# Reading a nanobody interface with an HxlR family regulator

The target is an HxlR family transcriptional regulator from Actinomycetota, possibly a single domain of the full protein.

Target sequence: MKIRDSWEGDAFDPECPTRVILDRVGDKWTVLIIEILDDGPKRFGEIRQAIGGITPKVLTSTLRSLVADGLVTRQSFGEVPPRVEYSLTDLGRSLQAPVTALRRWAERNVAELIDNRDRQAEVDDAQAR

Starting nanobody: EVQLVESGGRLVRTGGSLRLSCAASGDILSIFSMGWFRQAPGKEREVVAEIELGDGKAWHADFVKGRFTISRDNAKNTVYLQMNSLKPEDTAVYYCAALGWSSDTGDPAHWGQGTQVTVSS

Predicted starting complex, target first:
Amino acid sequence: MKIRDSWEGDAFDPECPTRVILDRVGDKWTVLIIEILDDGPKRFGEIRQAIGGITPKVLTSTLRSLVADGLVTRQSFGEVPPRVEYSLTDLGRSLQAPVTALRRWAERNVAELIDNRDRQAEVDDAQAR
Amino acid sequence: EVQLVESGGRLVRTGGSLRLSCAASGDILSIFSMGWFRQAPGKEREVVAEIELGDGKAWHADFVKGRFTISRDNAKNTVYLQMNSLKPEDTAVYYCAALGWSSDTGDPAHWGQGTQVTVSS
Repeated sequence: MKIRDSWEGDAFDPECPTRVILDRVGDKWTVLIIEILDDGPKRFGEIRQAIGGITPKVLTSTLRSLVADGLVTRQSFGEVPPRVEYSLTDLGRSLQAPVTALRRWAERNVAELIDNRDRQAEVDDAQAR
Repeated sequence: EVQLVESGGRLVRTGGSLRLSCAASGDILSIFSMGWFRQAPGKEREVVAEIELGDGKAWHADFVKGRFTISRDNAKNTVYLQMNSLKPEDTAVYYCAALGWSSDTGDPAHWGQGTQVTVSS
């Protein structure tokens, strides 16, 4: 029996694990990592370079969370030749479509959002004078 | 920064048993896995066993399968190598090593000082 049949997820119930999942997959670094790994395994340095602007500490903590959630997997140390790469699991791949939709929306609308914020900041500065 | 301290190496007779320990300290969360390497005189260093700290998934080299077992105690941040049915060819310096989450290669980022294991005839 699947848990969702007997305890159906409800994002509007604060006790439901669905909110924890939404918090994790709504993180901007998670969105970018899922998309970078779509076309195959990548090394830590390759992921960091592709994202840009992420520190090694933040990338490490994000990857640890994604591995713990079963969205990303890492090749074992003992393989020969040793190659340290990160890949999407089947569950991680199932997030591709929603993650891509969210990223595209953000890219399409970022200029308008920034313009709106700049106008409000000018209003706030004028009122503070 | 990560520090690794091995212990337990000594002289044992053929057929004997020995347990090596490696205690990790410092930035433990940066460590993905820990393992054991060995280097006999005049030979290249070779991987013996590895264990992932998160889920405990372990790997052993074929030349030690059935005789050596790697294990971990996360409460003590320590990994062990249980060595049974020791042979003279197991004589080597045994090194503890750690692979970090940020490593691009399979080369460990951190090494211990080594502990000598000598197996007598």

Numbering is sequential along each chain and follows no antibody scheme. The site on the target combines helix residues (F44, G45, T60, L63, R64, V67), strand residues (R74, R83, V84, Y86) and the loop residues R43 and P82.

The starting nanobody meets this surface mainly through CDR3, which includes positions 99 to 107. CDR1 contributes L29 and F32, while framework F37 and CDR2 residues E50 and W59 reach the target around F77 and G78.

Nothing here has been tested at the bench: all structures and effects on binding are computed. Each round compares a variant with the template, the best design so far.

## 1. L99->V

With L99->V in CDR3, the nanobody is predicted to bind better. Leucine lies against target F77 and V84, whereas the shorter valine only grazes target R74. Elsewhere, binder W59 loses contact with target G78, and binder D104 gains a backbone-to-backbone hydrogen bond with target V84. The smaller side chain may let the loop settle against that strand. V99 enters the template.

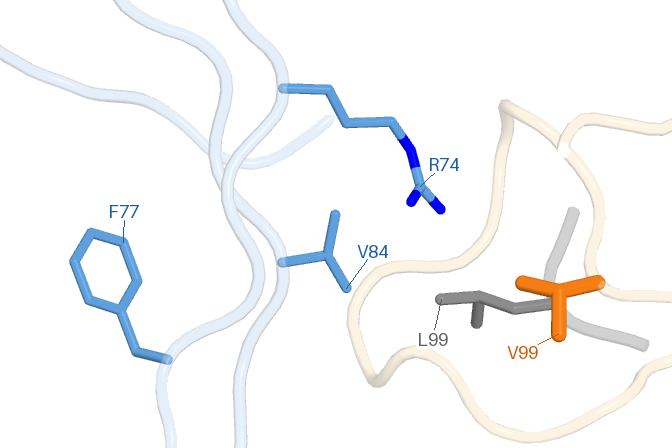
L99->V beside target R74, F77 and V84, with the old side chain gray, the new one orange and target residues blue. Only one of the repeated predictions is pictured each time, with dashes for its possible hydrogen bonds; the text goes by what most predictions agree on, which may be fewer bonds.

## 2. S102->P

The CDR3 mutation S102->P is strongly disfavored by the calculation. Serine rests against target F44, but the proline variant cannot be placed reliably on the target. Proline restricts the backbone and removes its amide hydrogen, either of which could disturb the loop. The template keeps S102.

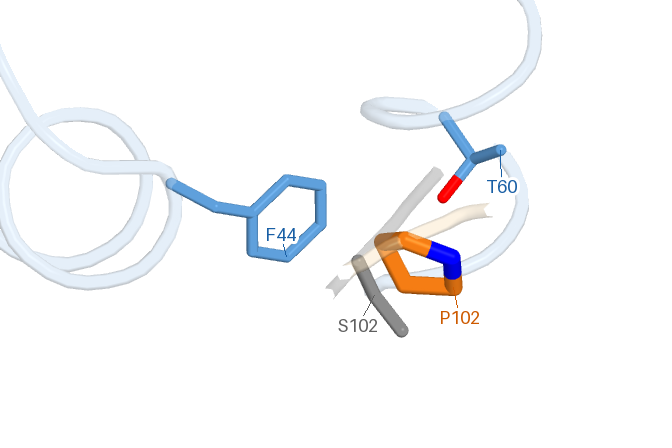
S102->P with target F44 and T60.

## 3. F32->Y and D107->K

Combining F32->Y in CDR1 with D107->K in CDR3 gives what is expected to be a stronger binder. Tyrosine preserves the ring contact with target R74, a common partnership for arginine, and adds a hydroxyl. Position 107 has no lasting target contact before or after its charge reversal. The contacts do not explain the gain, and neither mutation can be credited alone. Both carry forward.

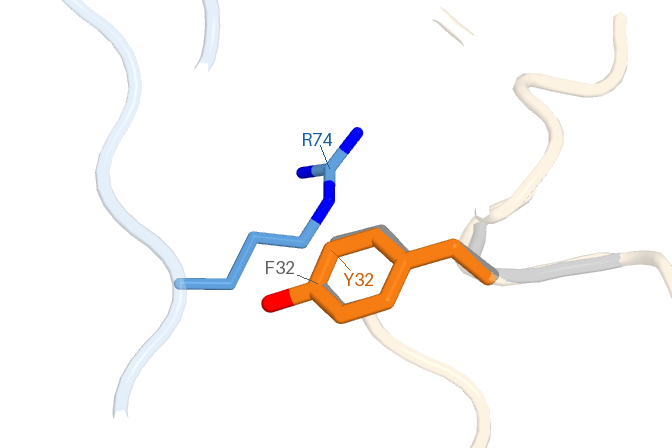
F32->Y next to target R74.

## 4. D104->E

D104->E in CDR3 leaves predicted binding about the same. Both acids lie against the positively charged target R43 and hydrogen-bond to the backbone of target G45 and V84. The longer glutamate gives up a bond to the target F44 backbone, apparently at little cost. The template retains D104.

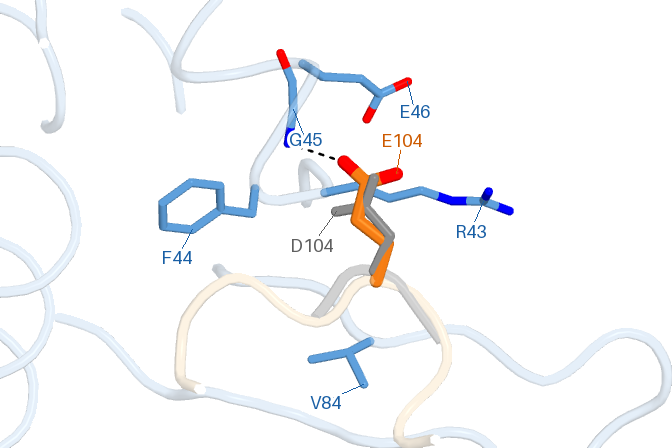
D104->E among target R43, F44, G45, E46 and V84.

## 5. Y32->W and T105->L

Y32->W in CDR1 together with T105->L in CDR3 is far inferior by the score. In the template, Y32 leans on target R74, and T105 skims target P82, R83 and V84. The variant has no dependable bound arrangement. Either larger side chain might crowd its neighbors, and neither is kept.

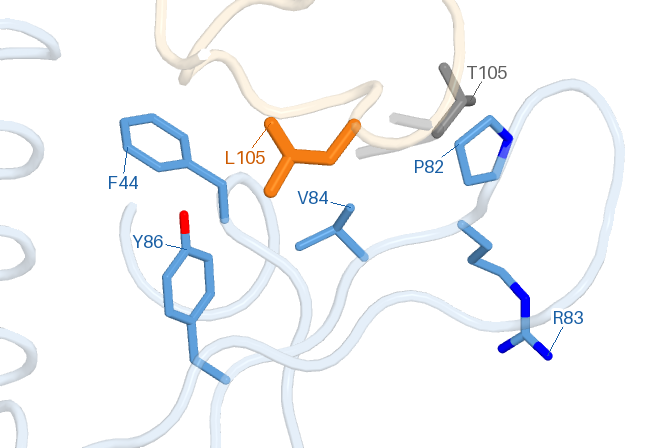
T105->L near target F44, P82, R83, V84 and Y86.

## 6. W101->S and S103->N

The CDR3 pair W101->S and S103->N is predicted to bind much worse. The template's W101 spreads across target T60, L63, R64, V67 and Y86, while S103 only brushes target R74 and V84. The variant's placement is uncertain. Losing the broad indole ring is a plausible cause, although this round cannot separate the mutations. Both are dropped.

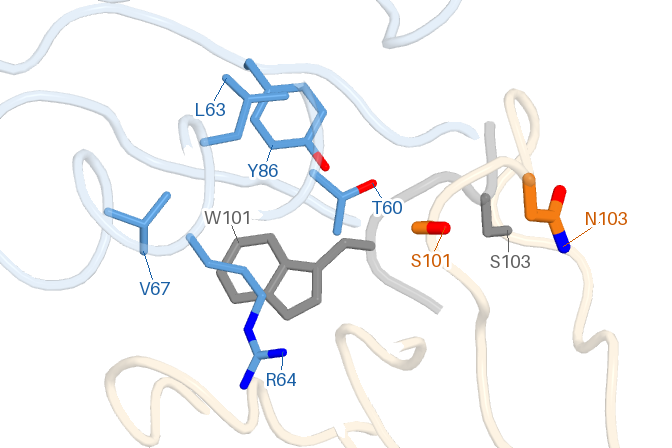
W101->S and S103->N with target T60, L63, R64, V67 and Y86.

## 7. D104->W and T105->I

The calculation heavily disfavors D104->W with T105->I, both in CDR3. Tryptophan puts a bulky, uncharged ring where aspartate meets target R43 and the backbone of F44 and G45. Isoleucine removes the threonine hydroxyl near target P82 to V84. No trustworthy complex emerges, and either change could be responsible. The template stands.

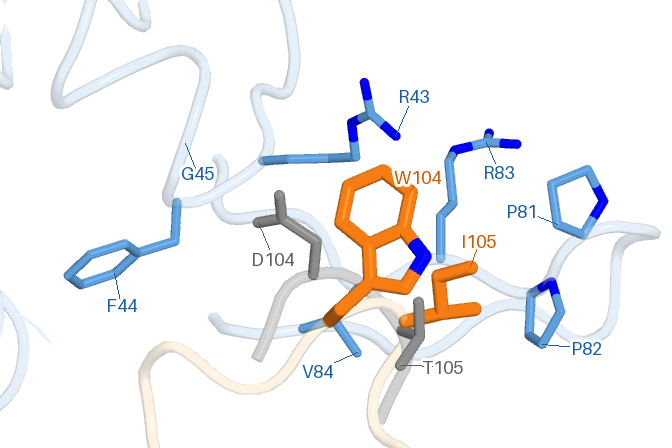
D104->W and T105->I, laid onto the template's pose, with target R43, F44, G45 and P81 to V84.

## 8. W101->M

W101->M on its own is expected to make a far weaker binder. Tryptophan spans the target's helical surface around L63 and its strand residue Y86, but with methionine the nanobody finds no convincing position. Hydrophobicity alone seems insufficient, and the patch probably needs a wide, rigid ring. W101 stays.

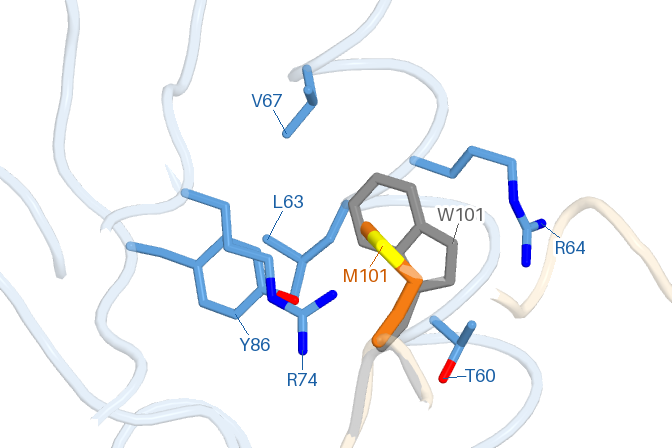
W101->M amid target T60, L63, R64, V67, R74 and Y86.

## 9. T105->Q

By the score, T105->Q is greatly inferior to the template. Glutamine keeps threonine's light contacts with target P82, R83 and V84 and also grazes target R43, so the contacts do not account for the loss. One possibility is that compact, beta-branched threonine supports the loop's shape. T105 remains.

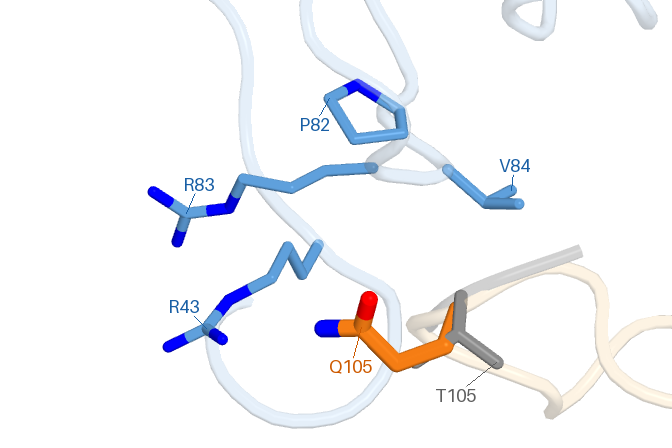
T105->Q beside target R43, P82, R83 and V84.

## 10. G100->E

The calculation favors G100->E in CDR3. In the current template, glycine makes only slight contact with target R74, whereas glutamate forms a backbone hydrogen bond to it, as glycine does in the starting design. Replacing flexible glycine may steady the loop. The negative charge could also suit the arginine, though no salt bridge is seen. E100 joins the template.

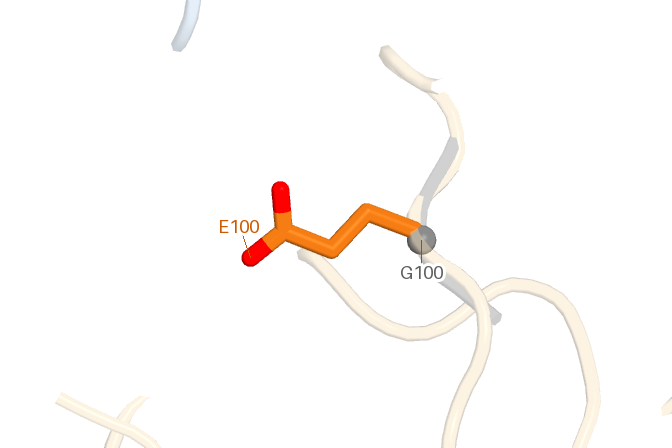
G100->E, with no target residue close enough to be drawn.

## 11. S102->L

Much worse binding is predicted for S102->L. Leucine lies against target F44 just as serine does, so keeping that contact is not enough. Extra bulk or the missing hydroxyl may be the cost. Serine is retained.

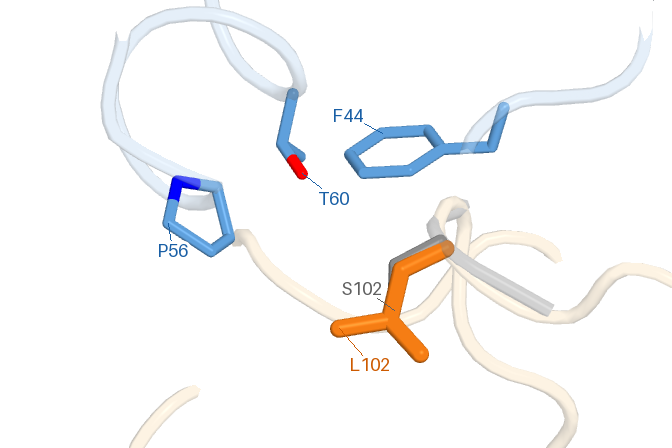
S102->L with target F44, P56 and T60.

## 12. S103->F

The S103->F variant is expected to be a much weaker binder. Serine sits at the fringe of target R74 and V84, and with phenylalanine the complex becomes poorly defined. A position with little contact may still lack room for a ring. The mutation is set aside.

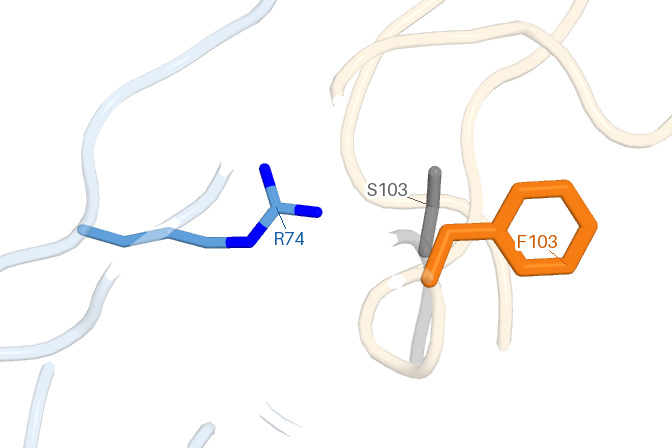
S103->F near target R74.

## 13. L29->Y and V99->W

L29->Y in CDR1 plus V99->W in CDR3 is sharply disfavored by the calculation. The template's L29 rests on target R64 and makes a backbone hydrogen bond to it, while V99 lightly meets target R74. The variant cannot be positioned with confidence. Crowding at 99 would fit round 1, but tyrosine may contribute too. Neither mutation carries forward.

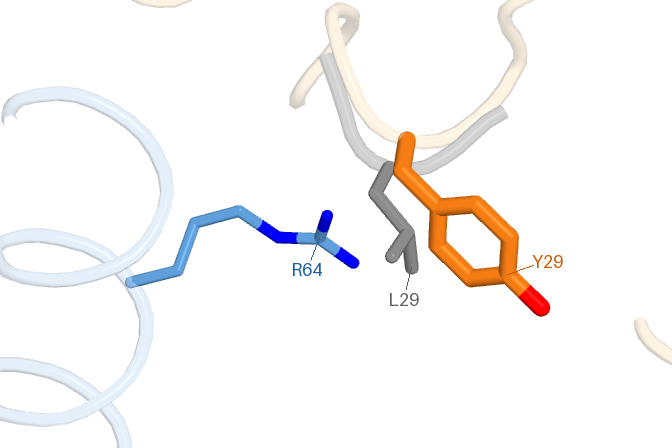
L29->Y next to target R64.

## 14. Y32->M and S103->Y

With Y32->M and S103->Y, the nanobody is predicted to bind far worse. One mutation removes the ring that meets target R74, and the other adds a ring near target R74 and V84. No reliable binding mode results. Round 12 suggests that bulk at 103 could suffice, leaving methionine's effect unknown. The template is unchanged.

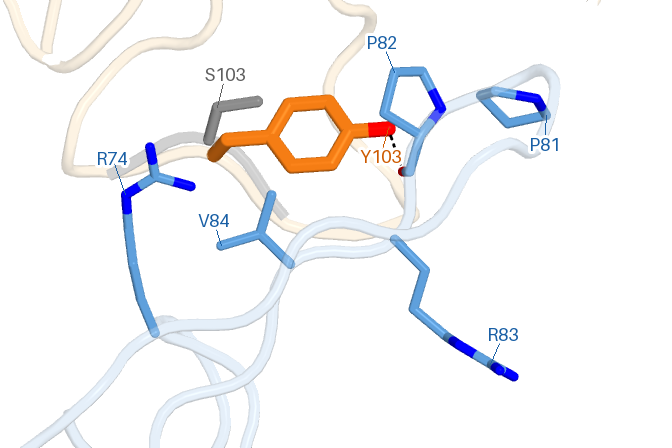
S103->Y with target R74 and P81 to V84.

## 15. S102->T

S102->T is inferior by the score. Threonine preserves both the hydroxyl and the contact with target F44, which points to its added methyl group as the likely burden. The penalty is milder than leucine's, consistent with limited space. S102 stays.

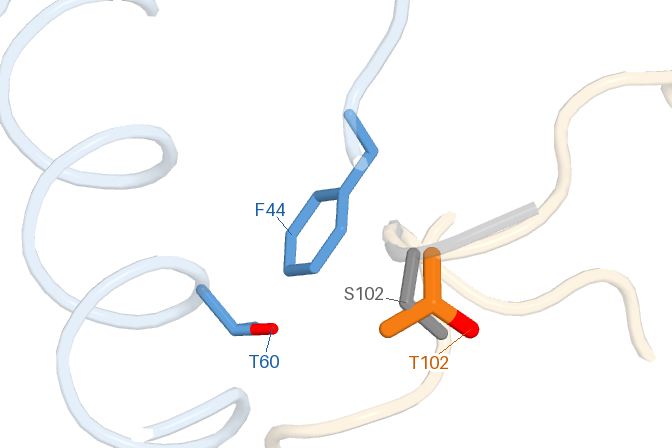
S102->T beside target F44 and T60.

## 16. S102->Y

A far weaker binder is expected from S102->Y. Although tyrosine could in principle stack with target F44, serine's contact partner, the variant has no well-supported placement. As with leucine and threonine, size is a likely obstacle. The mutation is not adopted.

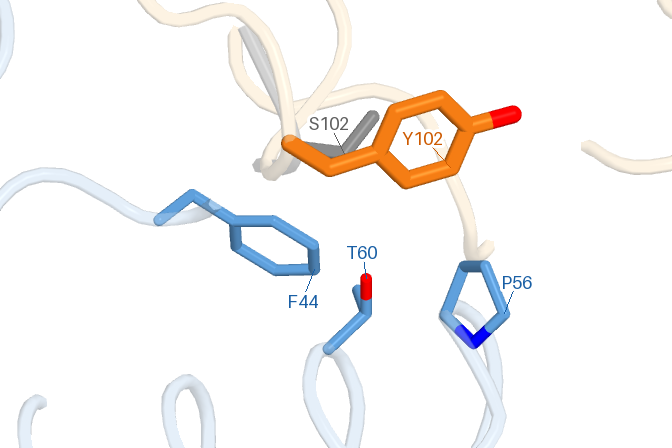
S102->Y near target F44, P56 and T60.

## What the target wants from a binder

The best design overall is the template from round 10, carrying F32->Y, L99->V, G100->E and D107->K. It is predicted to bind far better than the start, with moderate confidence in the modelled interface.

Final nanobody: EVQLVESGGRLVRTGGSLRLSCAASGDILSIYSMGWFRQAPGKEREVVAEIELGDGKAWHADFVKGRFTISRDNAKNTVYLQMNSLKPEDTAVYYCAAVEWSSDTGKPAHWGQGTQVTVSS

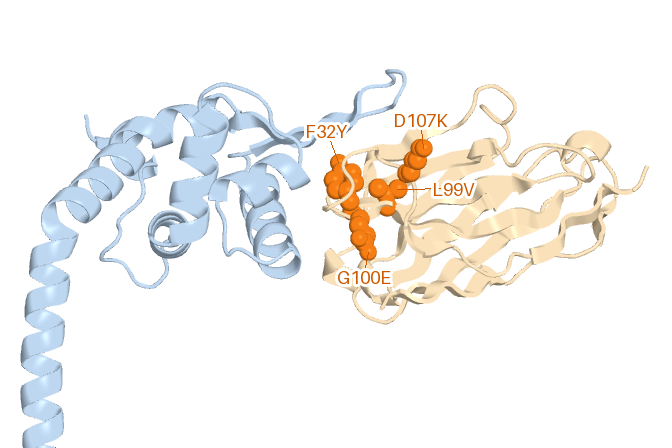
The whole final complex, with the target pale blue, the binder pale orange and side chains that differ from the start as orange spheres.

The predictions favor an interface carried by CDR3. Binder W101 supplies a broad aromatic surface, which in the final design meets target T60, R64, V67, R74 and Y86. An acid at binder position 104, either aspartate or glutamate, sits against target R43 and bonds to nearby backbone. Around these anchors, the calculation prefers small polar side chains: serine at 102 against target F44, serine at 103 and threonine at 105.

Valine is favored over leucine at binder position 99, and glutamate over glycine at 100. In CDR1, L29 meets target R64 and Y32 meets target R74, although Y32 is favored only as a pair with K107.

The predictions argue against replacing the W101 ring, putting proline at 102, or enlarging the side chains at 102, 103 and 105, even where their contact with the target looks slight.